A phenylalanine on one of the target's helices sits at the centre of this site, with an arginine and a tryptophan along the same helix and strands and loops nearby. The target is a DUF6908 domain-containing protein from Halobacteria, possibly a single domain of it, and the binder is a nanobody. Nothing here is measured: all structures and effects on binding are computed.

Target sequence: MKVVQEILAQFGIHSIEQMDVNESYTVEVPGYNDLTIEKVGQQQISVAHHYVQRCDLMCDPEIVFRVENGEWVPIEYTQHPRVYQRDEDGLQLNGFIERWDRNLRQQGFVEAAEK

Starting nanobody: QVQLQESGGGLVQAGGSLRLSCAASGGLFEIYNMAWFRQAPGKAREFAAGISTDGDSTDYEDSVKGRFTISRDNAKNTMYLQMNSLKPEDTAVYYCAAIVPGHKSLSVGPEDADYWGKGTQVTVSS

Numbering is sequential along each chain, not by an antibody scheme. Each trial changes the incumbent, the best binder so far, and is compared with it.

Trial 1 is p.Pro101Asn + p.Lys104Ile, both in CDR3. Pro101 rests on target Asp60 and Phe96, while Lys104 lies along the target's Gly31–Asn33 loop, hydrogen-bonded backbone to backbone with Gly31. How does this pair affect recognition of the target?

Prediction: Recognition suffers badly. The model finds no reliable placement for the binder, so there are no new contacts to read. Losing the rigid proline may unsettle CDR3, but either change could be responsible.

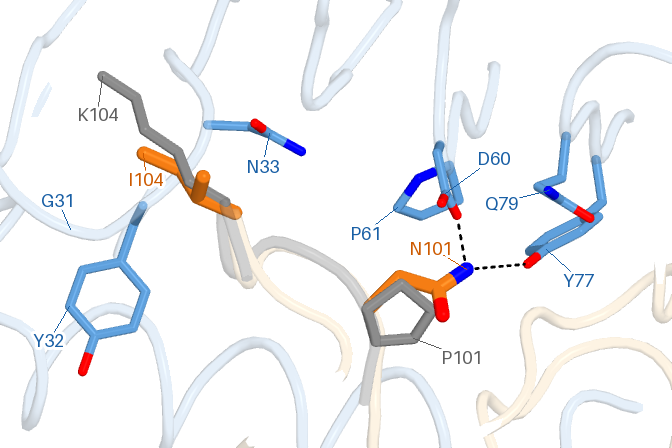
p.Pro101Asn + p.Lys104Ile near target Gly31, Tyr32, Asn33 and Asp60, with old side chains gray, new ones orange and target residues blue. In every panel, a dashed line is a polar contact in that particular model; the description keeps to bonds found in a majority of the models.

Trial 2 is p.Asp114Glu. This CDR3 aspartate lies against target Arg99, bonds to it through the backbone and hydrogen-bonds to target Asn103. Is the change neutral for binding?

Prediction: No, it is detrimental. Glu114 keeps the Asn103 bond and makes a salt bridge with Arg99, but the backbone bond goes. Binder Val100 leaves target Phe96 and Trp100, and binder Asp56 loses its salt bridge to target Arg82. The extra methylene may shift how the nanobody sits.

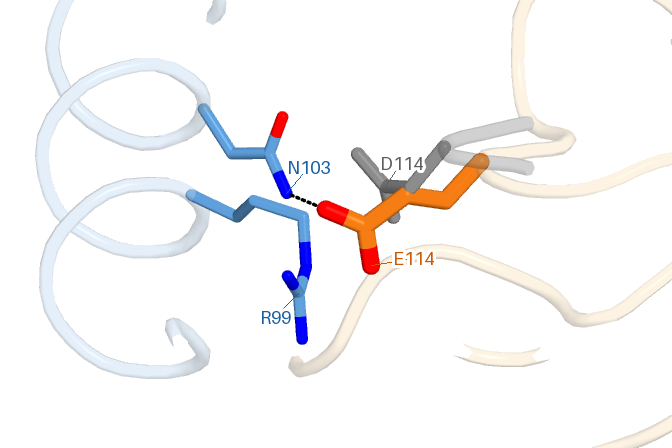
p.Asp114Glu beside target Arg99 and Asn103.

Trial 3 is p.Leu28Glu + p.Val100Met. Leu28 in CDR1 touches target Leu93, and Val100 in CDR3 meets target Phe96 and Trp100. Would this variant bind more weakly than the incumbent, or more strongly?

Prediction: More strongly, most likely, and it becomes the incumbent. Glu28 only grazes target Gln85, while Met100 covers Phe96, Trp100 and now Arg99. Binder Pro101 gains target Pro61 and Gln79, although binder Thr53 and Asp56 lose their polar links. A longer, flexible nonpolar chain plausibly fits this helix face better, but the two changes share the credit.

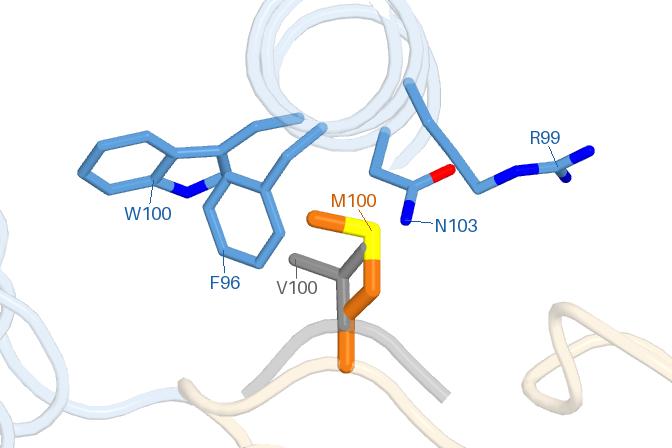
p.Val100Met among target Phe96, Arg99, Trp100 and Asn103.

Trial 4 is p.Asp114Asn + p.Tyr115Phe. In the incumbent, both CDR3 residues touch and hydrogen-bond to target Arg99; Asp114 also forms a salt bridge with it and bonds to target Asn103. Is the pair favourable or unfavourable for binding?

Prediction: Unfavourable. Asn114 retains the Asn103 bond and still touches Arg99, but Phe115 hardly reaches it. Removing the charge and the hydroxyl together leaves the arginine without these polar partners, a likely cost.

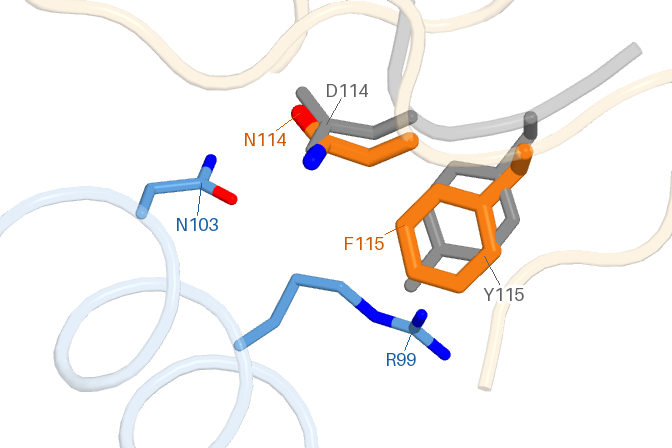
p.Asp114Asn + p.Tyr115Phe beside target Arg99 and Asn103.

Trial 5 is p.Ile31Leu + p.Thr53Ser. Ile31 in CDR1 nestles against target Tyr77, Val83 and Phe96, with a backbone hydrogen bond to target Gln79. Thr53 in CDR2 just brushes Gln79. What happens to recognition?

Prediction: Recognition improves, and both changes are carried forward. Leu31 keeps the same partners, Ser53 hydrogen-bonds to Gln79, and the salt bridge from binder Asp56 to target Arg82 returns. Dropping threonine's methyl may let CDR2 settle closer, though leucine's shape could also contribute.

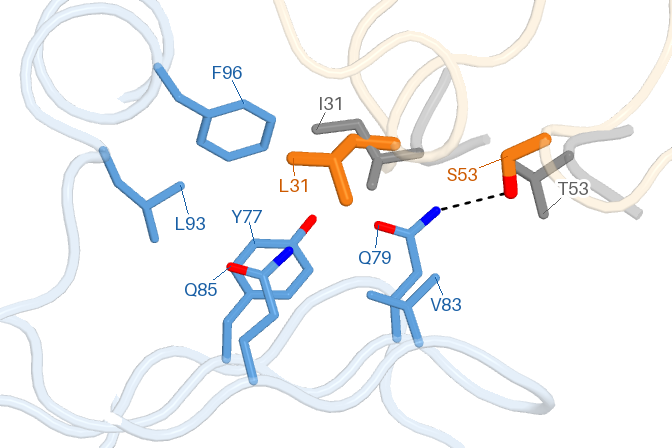
p.Ile31Leu + p.Thr53Ser with target Tyr77, Gln79, Val83 and Phe96.

Trial 6 is p.Lys104Tyr + p.Tyr115Glu. Lys104 runs along target Gly31, Tyr32 and Asn33, and Tyr115 now has only glancing contact with target Arg99. Is this pair neutral for binding?

Prediction: No, it is highly detrimental. Glu115 gains a salt bridge to Arg99, and Tyr104 keeps the backbone bond to Gly31 but loses the other loop residues. Binder Leu31 also leaves target Val83. A stiff ring may follow the target loop less well than lysine's flexible chain.

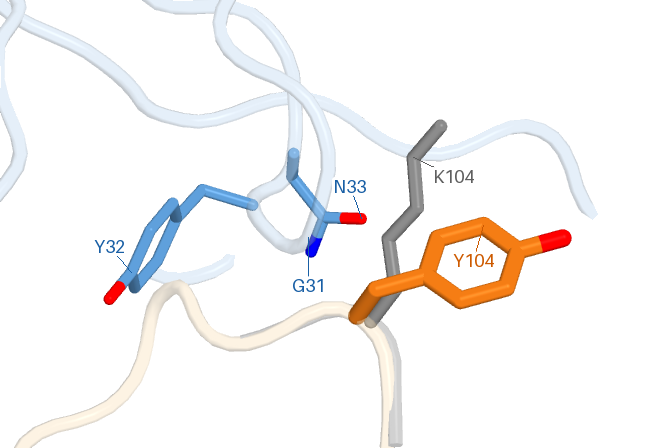
p.Lys104Tyr beside target Gly31, Tyr32 and Asn33.

Trial 7 is p.Tyr32Asp + p.His103Met. The binder's Tyr32, in CDR1, leans on target Phe96, while His103 in CDR3 leans on the target's own Tyr32. Should we expect weaker or stronger binding?

Prediction: Weaker, most likely. Met103 preserves the contact with target Tyr32, while Asp32 gives up Phe96 for a salt bridge with target Arg99. An exposed ion pair may be poor compensation for aromatic packing, although the methionine could also be at fault.

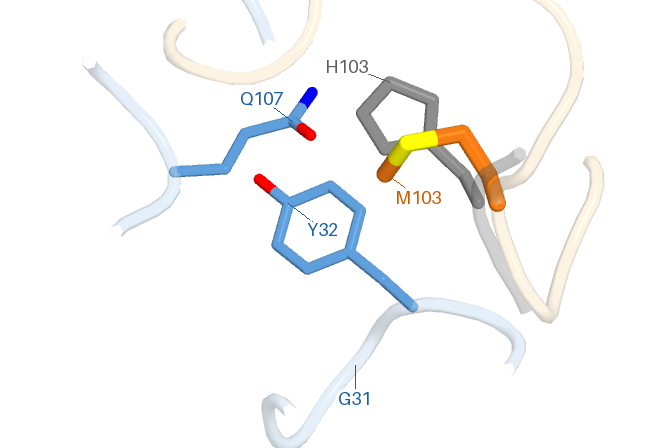
p.His103Met near target Gly31, Tyr32 and Gln107.

Trial 8 is p.Tyr32Phe + p.Gly102Lys. Binder Tyr32 touches target Phe96, and Gly102 in CDR3 makes backbone-to-backbone hydrogen bonds with target Asn33 and Asp60. Do these changes favour binding or work against it?

Prediction: They work strongly against it, and no dependable bound structure emerges. Glycine allows a close backbone approach that may leave no room for lysine, but the lost tyrosine hydroxyl cannot be ruled out.

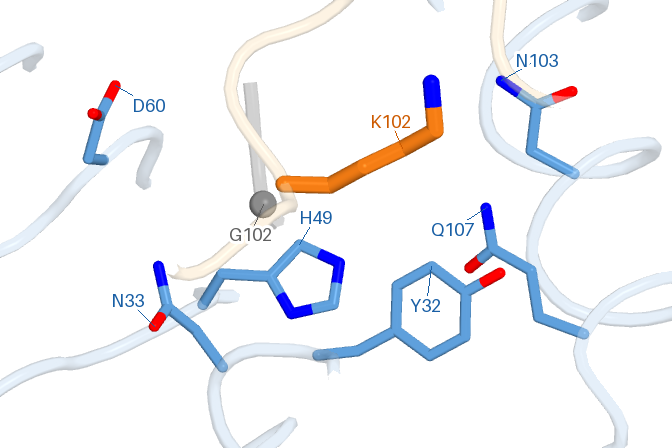
p.Gly102Lys near target Asn33, His49 and Asp60.

Trial 9 is p.Leu31Phe + p.Tyr115Pro. Leu31 sits against target Tyr77, Val83 and Phe96 and bonds through the backbone to Gln79; Tyr115 skims target Arg99. How does recognition respond?

Prediction: It suffers greatly. Phe31 keeps Tyr77 and Phe96, trades Val83 for target Gln85 and Leu93, and moves its backbone bond to Tyr77. Pro115 rests on Arg99. Binder Glu28 picks up contacts, but Met100 loses target Phe96 and Trp100. The larger ring, or proline's constrained backbone, may lever CDR3 away from the aromatic patch.

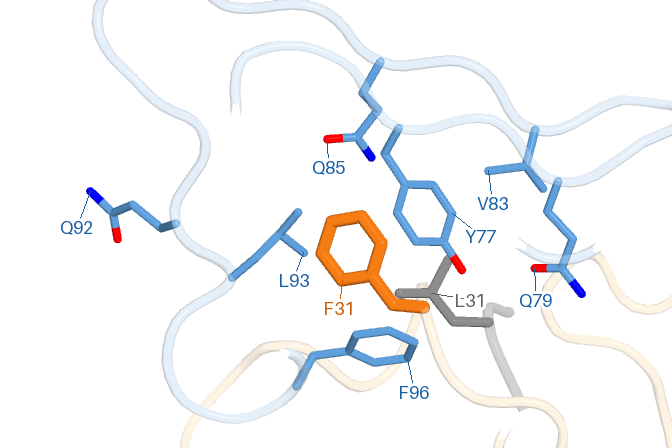
p.Leu31Phe among target Tyr77, Val83, Gln85, Leu93 and Phe96.

Trial 10 is p.Asp54Val + p.Met100Glu. Asp54 in CDR2 is at the fringe of target Pro81 and Arg82, and Met100 covers target Phe96, Arg99 and Trp100. Does the pair leave binding unchanged?

Prediction: No, it is very harmful. Val54 settles on Pro81, and Glu100 keeps methionine's neighbours while hydrogen-bonding to target Asn103 and the Trp100 backbone. The salt bridge from binder Asp56 to target Arg82 disappears. Burying a carboxylate against aromatic rings probably costs more than the new bonds repay, though valine's share is unknown.

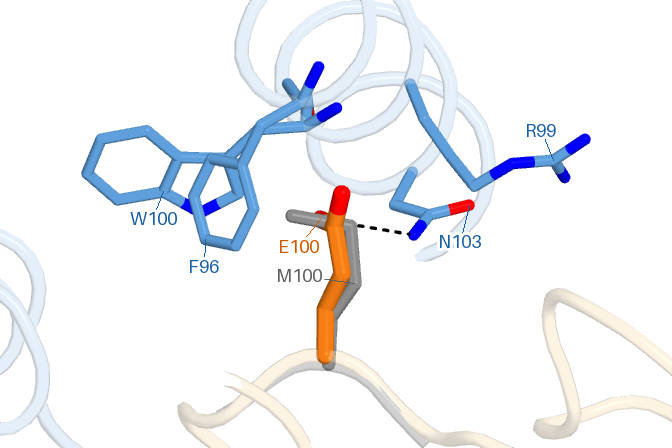
p.Met100Glu among target Phe96, Arg99, Trp100 and Asn103.

Trial 11 is p.Asp54Ser alone, replacing the aspartate that scarcely reaches target Pro81 and Arg82. Would this variant bind more weakly or more strongly?

Prediction: More strongly, most likely, and it takes over as incumbent. Ser54 rests on Pro81 and makes a backbone hydrogen bond to Arg82. A small, uncharged side chain probably lets CDR2 approach more closely.

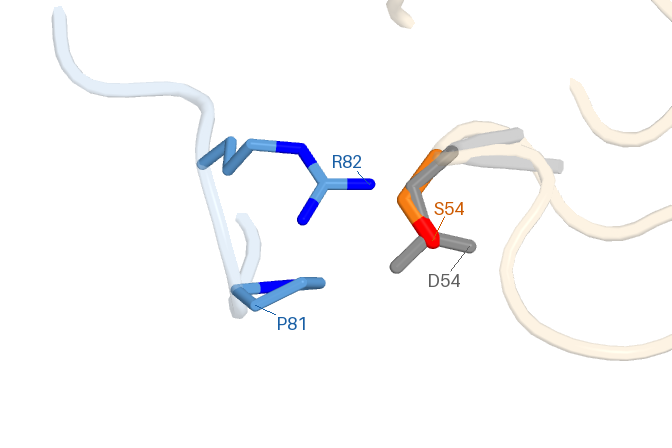
p.Asp54Ser beside target Pro81 and Arg82.

Trial 12 is p.Tyr32Phe + p.Asp114Tyr. Binder Tyr32 contacts target Phe96, while Asp114 touches target Arg99 and hydrogen-bonds to Asn103. Is this favourable or unfavourable for binding?

Prediction: Strongly unfavourable. Phe32 barely meets Phe96, and Tyr114 stays on Arg99 without the Asn103 bond. A bulky neutral ring seems a poor substitute for a compact carboxylate, but both contacts fade together, so blame cannot be assigned.

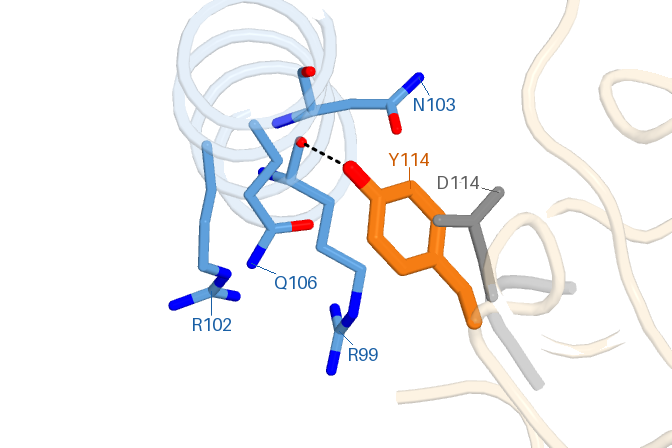
p.Asp114Tyr near target Arg99, Arg102, Asn103 and Gln106.

Trial 13 is p.Leu31Ile + p.Asp114Ser. Leu31 currently touches target Tyr77 and Phe96, with its backbone bond to Gln79, and Asp114 spans target Arg99 and Asn103. What is the effect on recognition?

Prediction: Recognition falls sharply. Ile31 keeps those contacts and adds target Val83, but binder Tyr32 slips off Phe96. Ser114 touches Arg99 and loses the Asn103 bond. Since earlier incumbents carried isoleucine, the short, uncharged serine is the likelier cause.

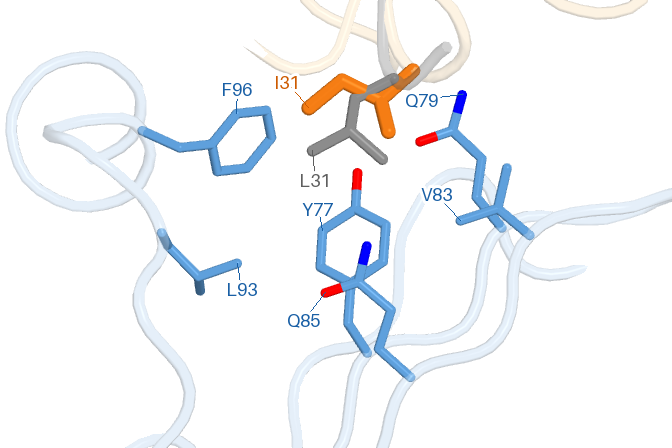
p.Leu31Ile among target Tyr77, Gln79, Val83 and Phe96.

Trial 14 is p.Glu30Gln + p.Met100Trp. Glu30 in CDR1 lightly brushes target Gln79, Val83 and Gln85, while Met100 lies across target Phe96, Arg99 and Trp100. Is this a neutral exchange for binding?

Prediction: No, it is severely detrimental. Gln30 grazes only Gln85. The new tryptophan keeps methionine's partners, adds target Pro61 and bonds to the Phe96 backbone. However, binder Leu31 loses its bond to target Gln79, Ser54 leaves target Pro81, and Pro101 leaves target Asp60. The large ring may wedge the surfaces apart, though its effect is not isolated.

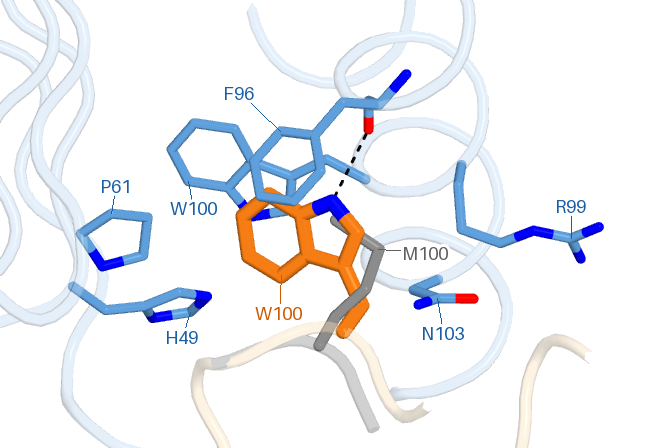
p.Met100Trp among target Pro61, Phe96, Arg99 and Trp100.

Trial 15 is p.Pro101Gly + p.Asp114Met. Pro101 fits against target Asp60, Pro61, Gln79 and Phe96, and Asp114 engages target Arg99 and Asn103. Is weaker or stronger binding expected?

Prediction: Much weaker, most likely. Gly101 makes only faint contact, and binder Gly102 loses a backbone bond to Asp60. Met114 touches Arg99 and bonds to it through the backbone, but loses Asn103. Removing proline's bulk and rigidity probably loosens CDR3, and the missing carboxylate may add to the damage.

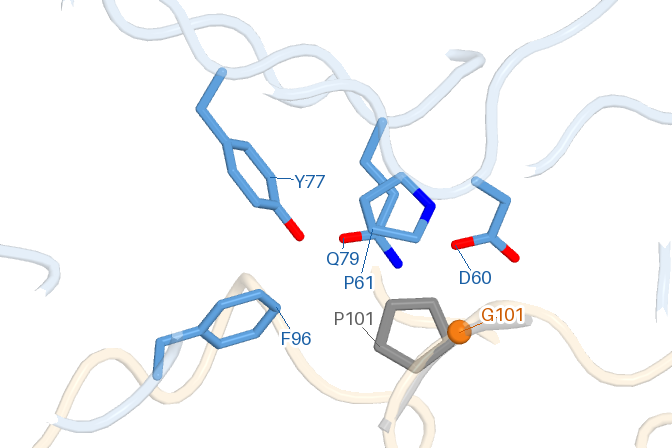
p.Pro101Gly near target Asp60, Pro61, Gln79 and Phe96.

The best design overall comes from trial 11 and carries p.Leu28Glu + p.Ile31Leu + p.Thr53Ser + p.Asp54Ser + p.Val100Met. It is predicted to bind far better than the starting nanobody, with a confidently modelled interface in which Glu28 hydrogen-bonds to target Gln85.

Final nanobody: QVQLQESGGGLVQAGGSLRLSCAASGGEFELYNMAWFRQAPGKAREFAAGISSSGDSTDYEDSVKGRFTISRDNAKNTMYLQMNSLKPEDTAVYYCAAIMPGHKSLSVGPEDADYWGKGTQVTVSS

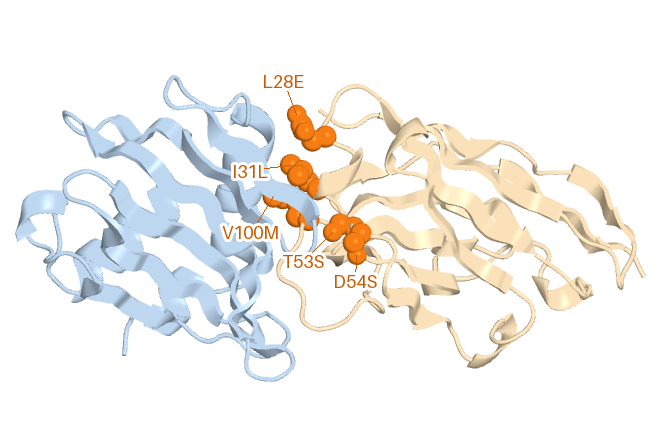
The whole final complex, with the target pale blue, the binder pale orange and side chains that differ from the start as orange spheres.

For this target, the predictions favour a snug, largely nonpolar cover over Phe96 and its neighbours: leucine at binder position 31, tyrosine at 32, flexible methionine at 100 and rigid proline at 101. They favour keeping binder Gly102, His103 and Lys104 against the target's Gly31–Asn33 loop, where backbone hydrogen bonds anchor CDR3. In CDR2, small serines at 53 and 54 suit target Gln79, Pro81 and Arg82, with binder Asp56 supplying a salt bridge. Beside target Arg99 and Asn103, they favour Tyr115 and especially Asp114, since every variant replacing that aspartate fares worse.

The predictions argue against larger rings at binder positions 31 and 100, a charge at 100, and giving up the proline or glycine at 101 and 102, although all these lessons come from paired changes. Extra salt bridges to target Arg99 do not rescue designs that lose packing elsewhere.